A methionine on a loop between two helices marks this binding site on large ribosomal subunit protein uL10 from Acidobacteriota. The binder is a three-helix miniprotein of 71 residues. All structures and binding changes here are computed, and none is confirmed by measurement.

Target sequence: MKSKGKKKEELENLKKDLSEAKNMFVARFEGMTVAQDTELRQKIRASNSKYRVVKNTLARKAAEGTPAEGVAQSFDGSTGIAFNSTDPVVLAKALTAYAKTNPLFVFKAGIVEGRVVNVADISSIAAMPSKEELIAKLLFLINSPAQRIAVALNGIARNLAVVIKQAVEQKKFHE

Starting binder: SIIARLLSRLLDIIEEILEELIKESDDENSEKLRNALKYARKLKYILDKSDEEDGSDEDLVEKFKKFVELL

Backbone model:
């Protein structure tokens, strides 16, 4: 049994996750086997994303004051959330591919870059090229393997989203 | 729309990578990369002006994918 202090800690941890997540997809998973759940979690982890099964009353309370408040009504039934702060396209692709092979996993709502998106928009987001696909395509434009290696060693292809975020924070701090 | 915003951000990433590759490239690669950069900037302008066009978000994604295929 969870103590009152443990429940408050879970609320605070969930609220932190919901506050920091820029991209989040809410889904129903009722009736999934352990093997299906393990596969789902592996695909989400491969997308540099996190997955949590949430208690709906706790999730609704934790969502207050966060971007997730706009989808709090979707927290009903057996609810899981998949979220990240980096790339909504990679996560949407992984979840959409999983949903095609597992009809028990059904999208209910989403948040992309802090904005509520409807379920139909998730398909369009999943159809977009990922950042990794675009970086690979751009590196293929050059004739010299040494330039591809130099870009990889400088970390541009791997850390572009981090570099953009850091530059915005540095400008805010140094201005 | 959120789709137009996501595509615009992908173009920002493309532009940043292209600018860095141009710094690191020889004359032949530099010309190819500069042409790709011109296309990226033109498409970004079209996306930023999308308020005047009532195309669906799916059409915007398709236009972006065609641009990527031309690279």
């Amino acid at each position: 049994m969870k103590s009152k202090g443990k429940k408050k800690e879970e609320l605070e941890n969930l609220k932190k996750d919901l506050s920091e997540a820029k991209n989040m997809f809410v889904a129903r998973f009722e009736g999934m086997t352990v093997a299906q759940d393990t596969e789902l979690r592996q695909k989400i982890r491969a997308s540099n994303s996190k997955y949590r099964v949430v208690k709906n009353t706790l999730a609704r309370k934790a969502a207050e004051g966060t971007p997730a408040e706009g989808v709090a009504q979707s927290f009903d039934g057996s609810t899981g959330i998949a979220f990240n702060s980096t790339d909504p396209v990679v996560l949407a692709k992984a979840l959409t591919a999983y949903a095609k092979t597992n009809p028990l996993f059904v999208f209910k709502a989403g948040i992309v870059e802090g904005r509520v998106v409807n379920v139909a928009d998730i398909s369009s987001i999943a159809a977009m090229p990922s950042k990794e696909e675009l970086i690979a395509k751009l590196l293929f434009l050059i004739n010299s393997p040494a330039q591809r290696i130099a870009v990889a060693l400088n970390g541009i292809a791997r850390n572009l989203a981090v570099v953009i975020k850091q530059a915005v924070e540095q400008k805010k701090f140094h201005e | 729309s959120i789709i137009a915003r996501l595509l615009s951000r992908l173009l920002d990433i493309i532009e940043e990578i292209l600018e860095e590759l141009i710094k690191e490239s020889d004359d032949e690669n530099s010309e190819k990369l500069r042409n790709a950069l011109k296309y990226a900037r033109k498409l970004k302008y079209i996306l930023d002006k999308s308020d005047e066009e009532d195309g669906s978000d799916e059409d915007l994604v398709e236009k972006f994918k065609k641009f990527v295929e031309l690279l």

That methionine is the target's Met128. Each candidate carries two substitutions in the binder and is compared with the incumbent, the best design so far.

## Candidate 1

Problem: After L7F and V61L, how well does this binder bind?

Solution: Probably less well than before. The binder's Leu7 (helix 1) and Val61 (helix 3) both rest on the target's Met128, with Val61 also meeting Ala127. Two larger side chains may crowd this spot, although the variant has no reliable pose to check. The starting design stays.

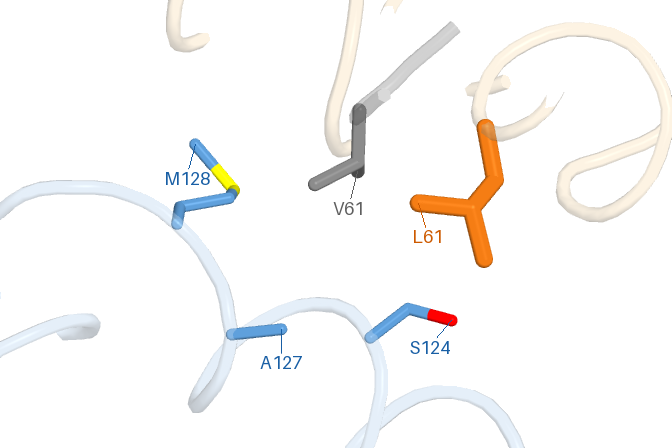
V61L overlaid on the incumbent's pose near target Ser124, Ala127 and Met128, with the old side chain gray, the new one orange and target residues blue. Each close-up shows one of several predicted models, with close polar atoms joined by dashes; a bond that most other predictions lack is treated as absent in the text.

## Candidate 2

Problem: Are L10W and S25A predicted to be deleterious to binding?

Solution: No, they are about neutral. In helix 1, Leu10 touches the target's Leu134. Tryptophan also reaches target Asp87, Val89, Met128 and Lys131 and hydrogen-bonds to the Pro129 backbone. Meanwhile, the loop substitution S25A loses a faint contact with target Gln147, and the pose shifts. The added contacts bring no net gain, so the incumbent stays.

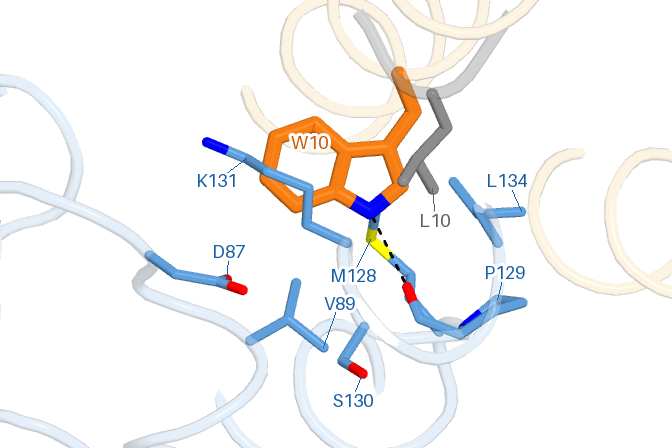
L10W among target Asp87, Val89, Met128, Pro129, Lys131 and Leu134.

## Candidate 3

Problem: Will the target be bound less tightly after L6G and E69Y?

Solution: Yes, less tightly, by prediction. The binder's Leu6 nestles among target Pro88, Val112, Glu113, Ile125 and Met128, whereas Glu69 in helix 3 only grazes target Lys137. No dependable pose emerges, but glycine is the likelier cause, since it removes a well-packed side chain and tends to loosen helices. Both are dropped.

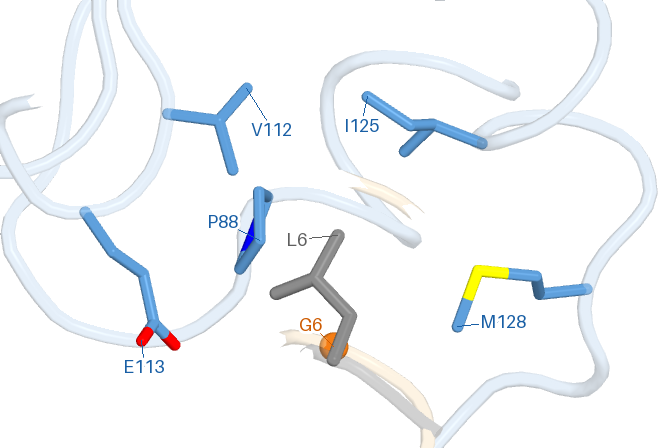
L6G overlaid on the incumbent's pose near target Pro88, Val112, Glu113, Ile125 and Met128.

## Candidate 4

Problem: Is the I3N, I13P variant expected to keep, gain or lose binding?

Solution: It is likely to lose binding. In helix 1, Ile3 lies against target Ser124 and Ile125, and Ile13 against Lys131. Asparagine makes a hydrophobic contact polar, while proline interrupts the helix's backbone hydrogen bonds. Either could explain the loss, and the variant's placement is uncertain. Neither is kept.

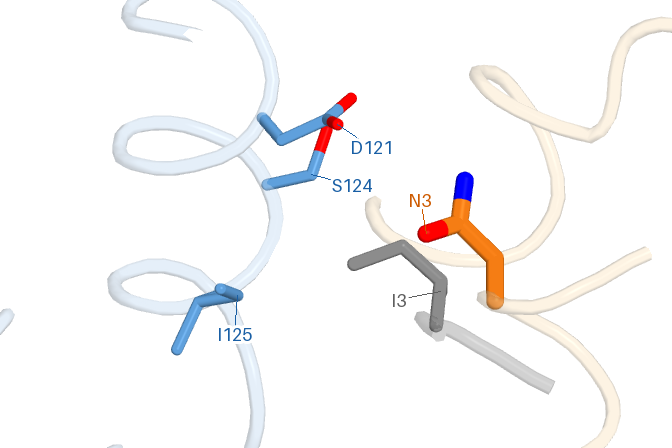
I3N overlaid on the incumbent's pose near target Asp121, Ser124 and Ile125.

## Candidate 5

Problem: What is the expected effect of I3Q and L71A on binding?

Solution: They are expected to diminish it. Glutamine puts another polar amide beside target Ile125. Alanine shortens the binder's terminal Leu71, which brushes target Lys137, Leu138 and Leu141. Lost hydrophobic contact at either end is plausible, though the model cannot place the variant with confidence. The incumbent stands.

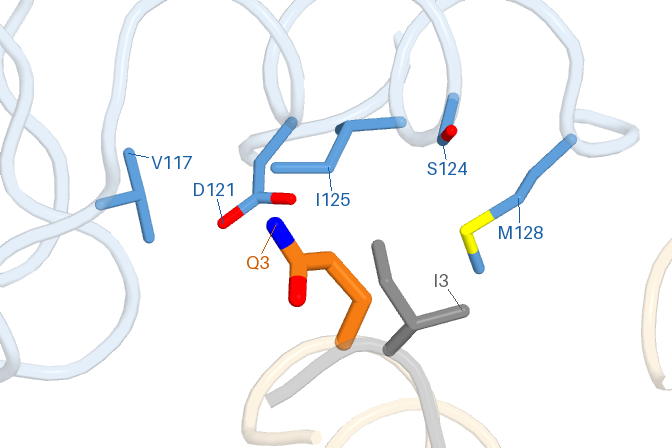
I3Q overlaid on the incumbent's pose near target Val117, Asp121, Ser124, Ile125 and Met128.

## Candidate 6

Problem: Are I13V and K65R worth making?

Solution: Probably not; binding is predicted to fall. Valine shortens the binder's contact with target Lys131 and is a poorer helix former. Arginine keeps the charge of Lys65 in helix 3 but brings a broader tip to target Pro129. Without a trustworthy pose, neither conservative change can be singled out. Both are discarded.

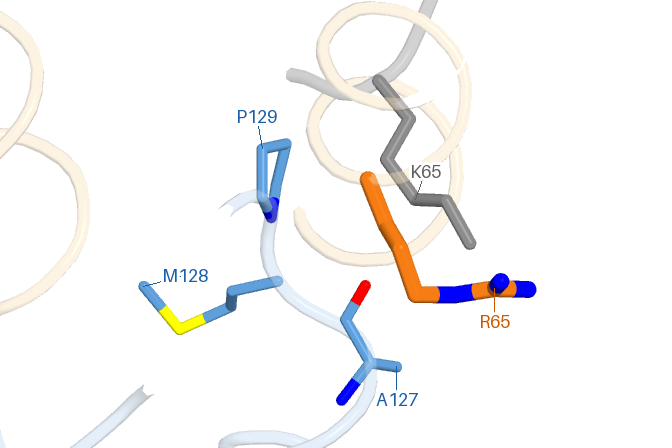
K65R overlaid on the incumbent's pose near target Ala127, Met128 and Pro129.

## Candidate 7

Problem: With L33W and L71V, how well does the binder bind?

Solution: Probably less well than the incumbent, which stays. Leu33 in helix 2 sits against target Ile142, where tryptophan may be too bulky. Valine at the binder's end may fall short of target Leu138 and Leu141. Both ideas are inferences, as the variant's pose is unresolved.

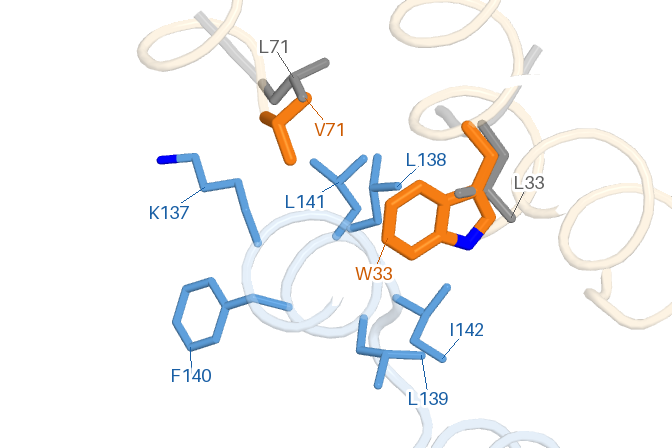
L71V and L33W overlaid on the incumbent's pose near target Lys137, Leu138, Leu141 and Ile142.

## Candidate 8

Problem: Are R5F and L70E predicted to be deleterious to binding?

Solution: No; they are advantageous. The binder's Arg5 in helix 1 holds a positive charge close to the target's Arg115. Phenylalanine removes that repulsion and lies against target Glu113 and Arg115, and the pose shifts. Position 70 in helix 3 has no lasting target contact before or after, so R5F is the likelier, though unproven, source of the gain. Both enter the incumbent.

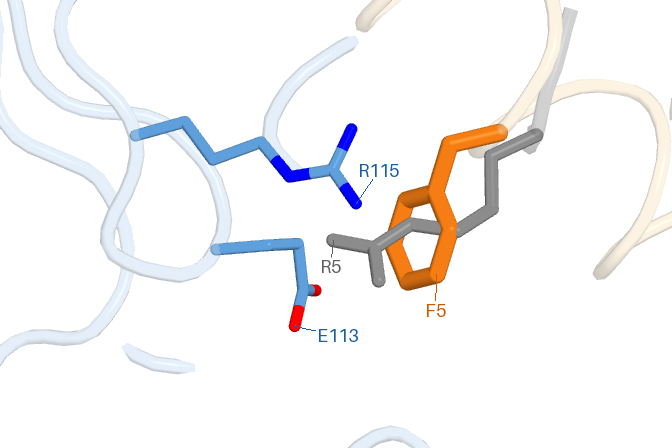
R5F beside target Glu113 and Arg115.

## Candidate 9

Problem: Will the target be bound less tightly after K38R and F64Y?

Solution: Yes, far less tightly in the prediction. Lys38 in helix 2 makes no regular target contact, but Phe64 in helix 3 leans on target Pro129. Tyrosine adds a hydroxyl that may be costly to bury there, although no credible pose is available to show it. The pair is set aside.

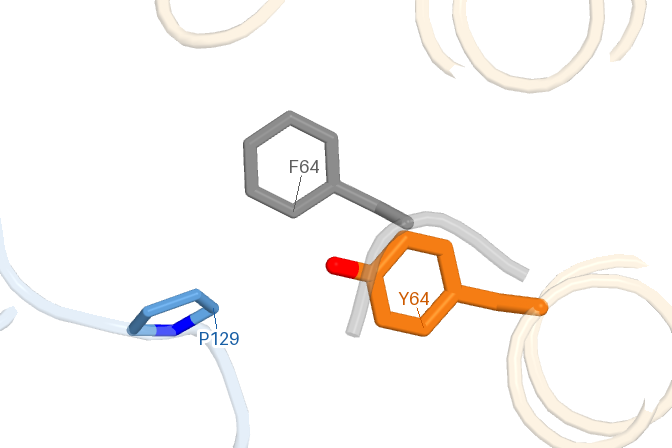
F64Y overlaid on the incumbent's pose near target Pro129.

## Candidate 10

Problem: Is the E16N, L71R variant expected to keep, gain or lose binding?

Solution: It is likely to lose a great deal. The binder's Glu16 has no persistent target contact, but asparagine could weaken helix 1. Arginine at position 71 would bring positive charge toward target Lys137 and the hydrophobic Leu138 and Leu141. The pose is too uncertain to separate these explanations. The incumbent is unchanged.

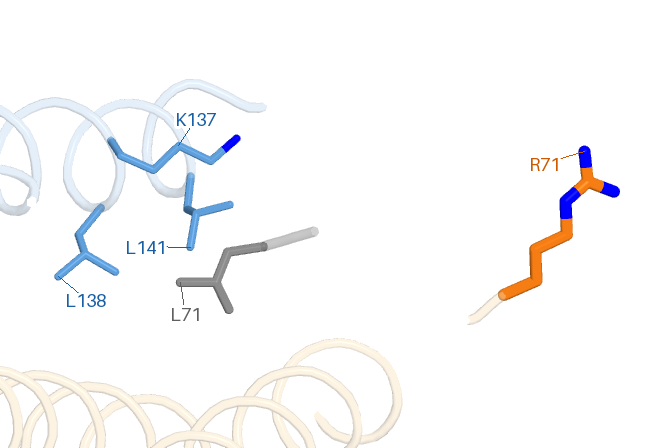
L71R overlaid on the incumbent's pose near target Lys137, Leu138 and Leu141.

## Candidate 11

Problem: What is the expected effect of L6K and L7I on binding?

Solution: They are expected to diminish it sharply. The incumbent's Leu6 contacts target Val112, Ile125 and Met128, a greasy setting poorly suited to lysine's charge. Isoleucine also changes the shape that position 7 presents to target Met128. No firm pose results, but the earlier loss with L6G is consistent with position 6 needing hydrophobic bulk. Neither is carried forward.

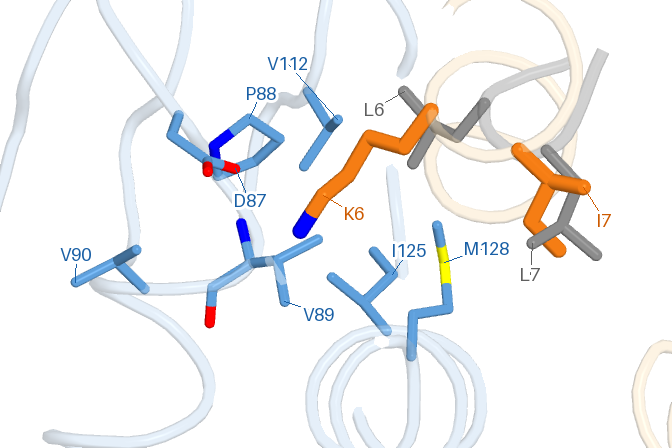
L6K and L7I overlaid on the incumbent's pose near target Pro88, Val89, Val112, Ile125 and Met128.

## Candidate 12

Problem: Are E31P and I46R worth making?

Solution: Probably, yes. A gain in binding is predicted. Both positions lie in helix 2, and neither holds a contact with the target before or after, so the contacts do not explain the result. An effect on the binder's own fold is possible. Both join the incumbent.

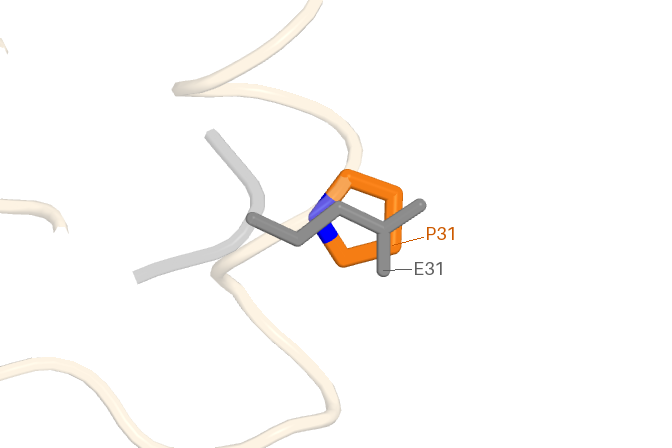
E31P, with no target residue close enough to be drawn.

## Candidate 13

Problem: After I3M and I13F, how well does this binder bind?

Solution: Probably far better than before. Methionine keeps Ile3's contacts with target Ser124 and Ile125 and extends to Met128. Phenylalanine keeps Ile13's contact with target Lys131 and adds Leu134 and Ile135. Both seem to cover hydrophobic surface that isoleucine cannot reach, and their shares of the gain are unknown.

Their neighbours adjust too. The binder's Leu6, Leu10 and Ile14 pick up target Val89, Met128 and Leu138, respectively. Its Ile2 and Leu6 leave target Val112, and Leu7 leaves target Met128. This candidate becomes the incumbent.

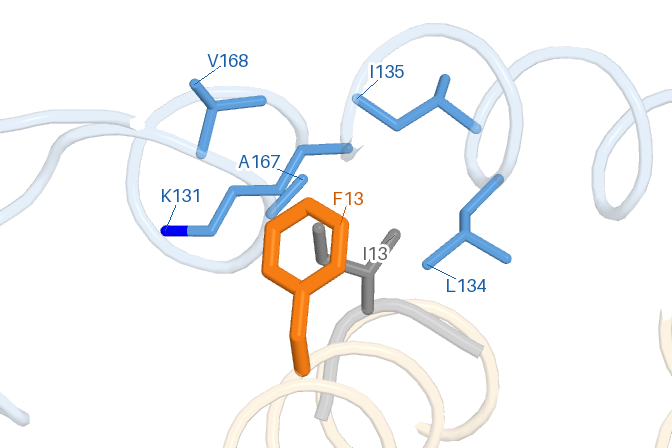
I13F beside target Lys131, Leu134 and Ile135.

## Candidate 14

Problem: Are Y39I and F64Y predicted to be deleterious to binding?

Solution: Yes, strongly so. Position 39 in helix 2 stays off the interface. The binder's Phe64 touches target Met128 and Pro129, while tyrosine retains only Pro129. Binder Leu7 regains target Met128, but Leu6, Val61 and Leu71 lose target Val89, Met128 and Leu141, respectively. F64Y now features in two large predicted losses with different partners, which suggests that the hydroxyl fits poorly. The incumbent stays.

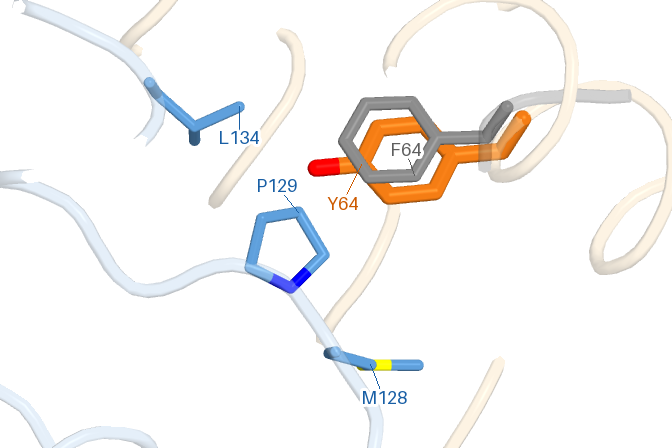
F64Y beside target Met128, Pro129 and Leu134.

## Candidate 15

Problem: Will the target be bound less tightly after L21M and K38R?

Solution: Yes, less tightly, as modelled. Leu21 in helix 1 meets target Leu138, Leu139 and Val151; methionine trades Val151 for Ile142. Position 38 remains out of contact. Farther away, the binder's Met3 and Leu6 lose target Met128, Leu6 exchanges target Val89 for Val112 and Glu113, and Phe13 gains target Asn159. Branched leucine may seat the helix better than flexible methionine, but K38R cannot be cleared. Both are dropped.

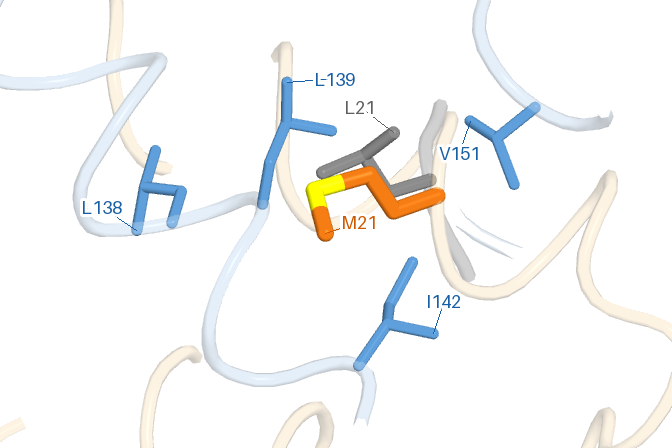
L21M among target Leu138, Leu139, Ile142 and Val151.

## Candidate 16

Problem: Is the F5Y, D26E variant expected to keep, gain or lose binding?

Solution: It is likely to lose binding. Tyrosine keeps Phe5's contact with target Arg115 but gives up Glu113, while loop position 26 touches target Gln147 either way. The binder's Leu6 moves from target Val89 to Val112, and Leu7 regains target Met128. In helix 3, Phe64 and Val68 lose target Met128 and Pro129, respectively, and Asp57 nears the like-charged target Asp121. This reseating may account for the loss. Neither substitution is kept.

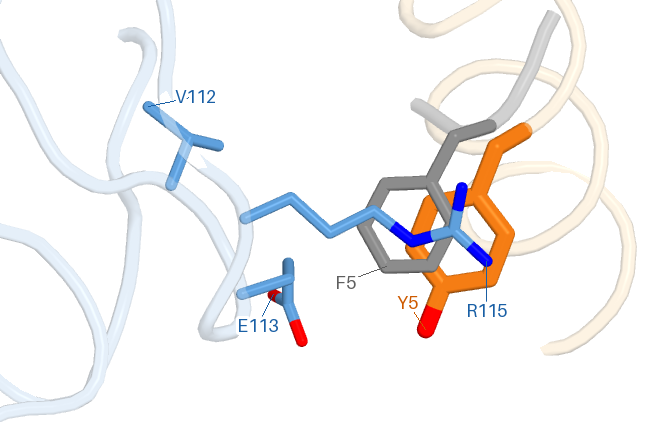
F5Y near target Val112, Glu113 and Arg115.

## Candidate 17

Problem: What is the expected effect of R9K and E20S on binding?

Solution: They are expected to diminish it. Arg9 in helix 1 forms a salt bridge with target Glu113, whereas the shorter lysine touches it without that bridge. Ser20 gains a contact with target Ile156 that the incumbent's Glu20 lacks, but binder Leu6 and Leu71 lose target Val89 and Leu138, respectively. The missing bridge is a plausible cause. The incumbent stands.

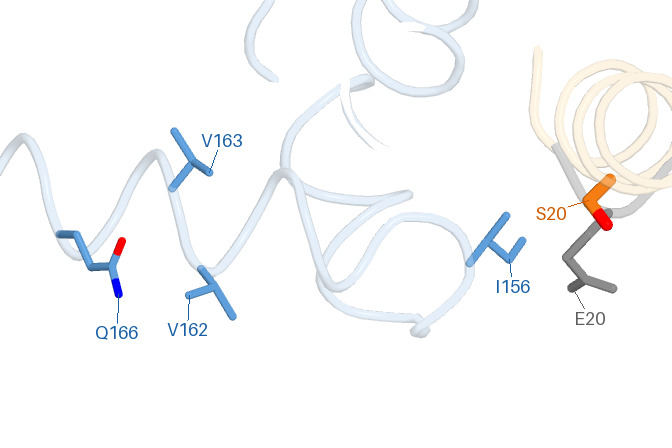
E20S near target Ile156, Val162, Val163 and Gln166.

## The overall best

The best design is candidate 13, which carries I3M, R5F, I13F, E31P, I46R and L70E. It is predicted to bind far better than the start, with a confidently modelled interface.

Final binder: SIMAFLLSRLLDFIEEILEELIKESDDENSPKLRNALKYARKLKYRLDKSDEEDGSDEDLVEKFKKFVEEL

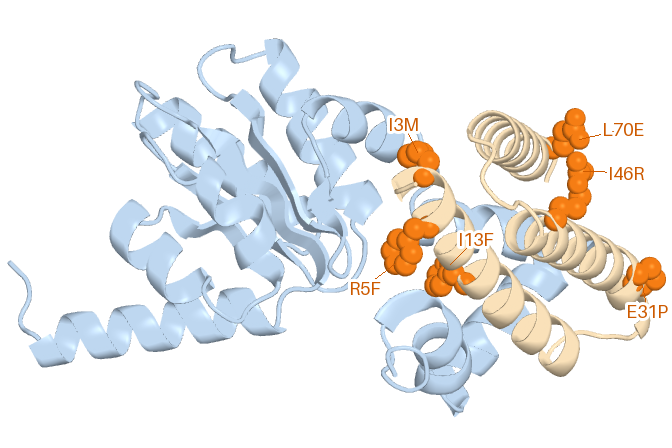
The final complex, with the target pale blue, the binder pale orange and side chains that differ from the start as orange spheres.

## What this target wants

The predictions favor a long hydrophobic stripe on the binder's helix 1. Met3, Leu6 and Leu10 gather around target Met128, while Phe13, Ile14, Ile17, Leu18 and Leu21 follow the target helix from Lys131 to Leu139. Long or aromatic nonpolar side chains appear to suit positions 3 and 13, and leucine suits 6 and 21. Near target Glu113 and Arg115, the favored arrangement is an uncharged phenylalanine at binder position 5 and a salt-bridging arginine at 9.

The binder's Val61, Phe64, Val68 and Leu71 form a second nonpolar strip, running from target Met128 to Leu141. On helix 2, Leu33 meets target Leu141, Asn29 hydrogen-bonds to target Asn143 and Gln147, and Lys32 to Asn143.

Because every substitution comes with a partner, the cautions are inferences. The predictions disfavor polar amides at binder position 3, glycine or lysine at 6, proline or valine at 13, tyrosine at 5 and especially 64, and shorter or positively charged side chains at 71. Bulk alone offers no assurance, since the candidate with tryptophan at 10 adds contacts without a predicted gain.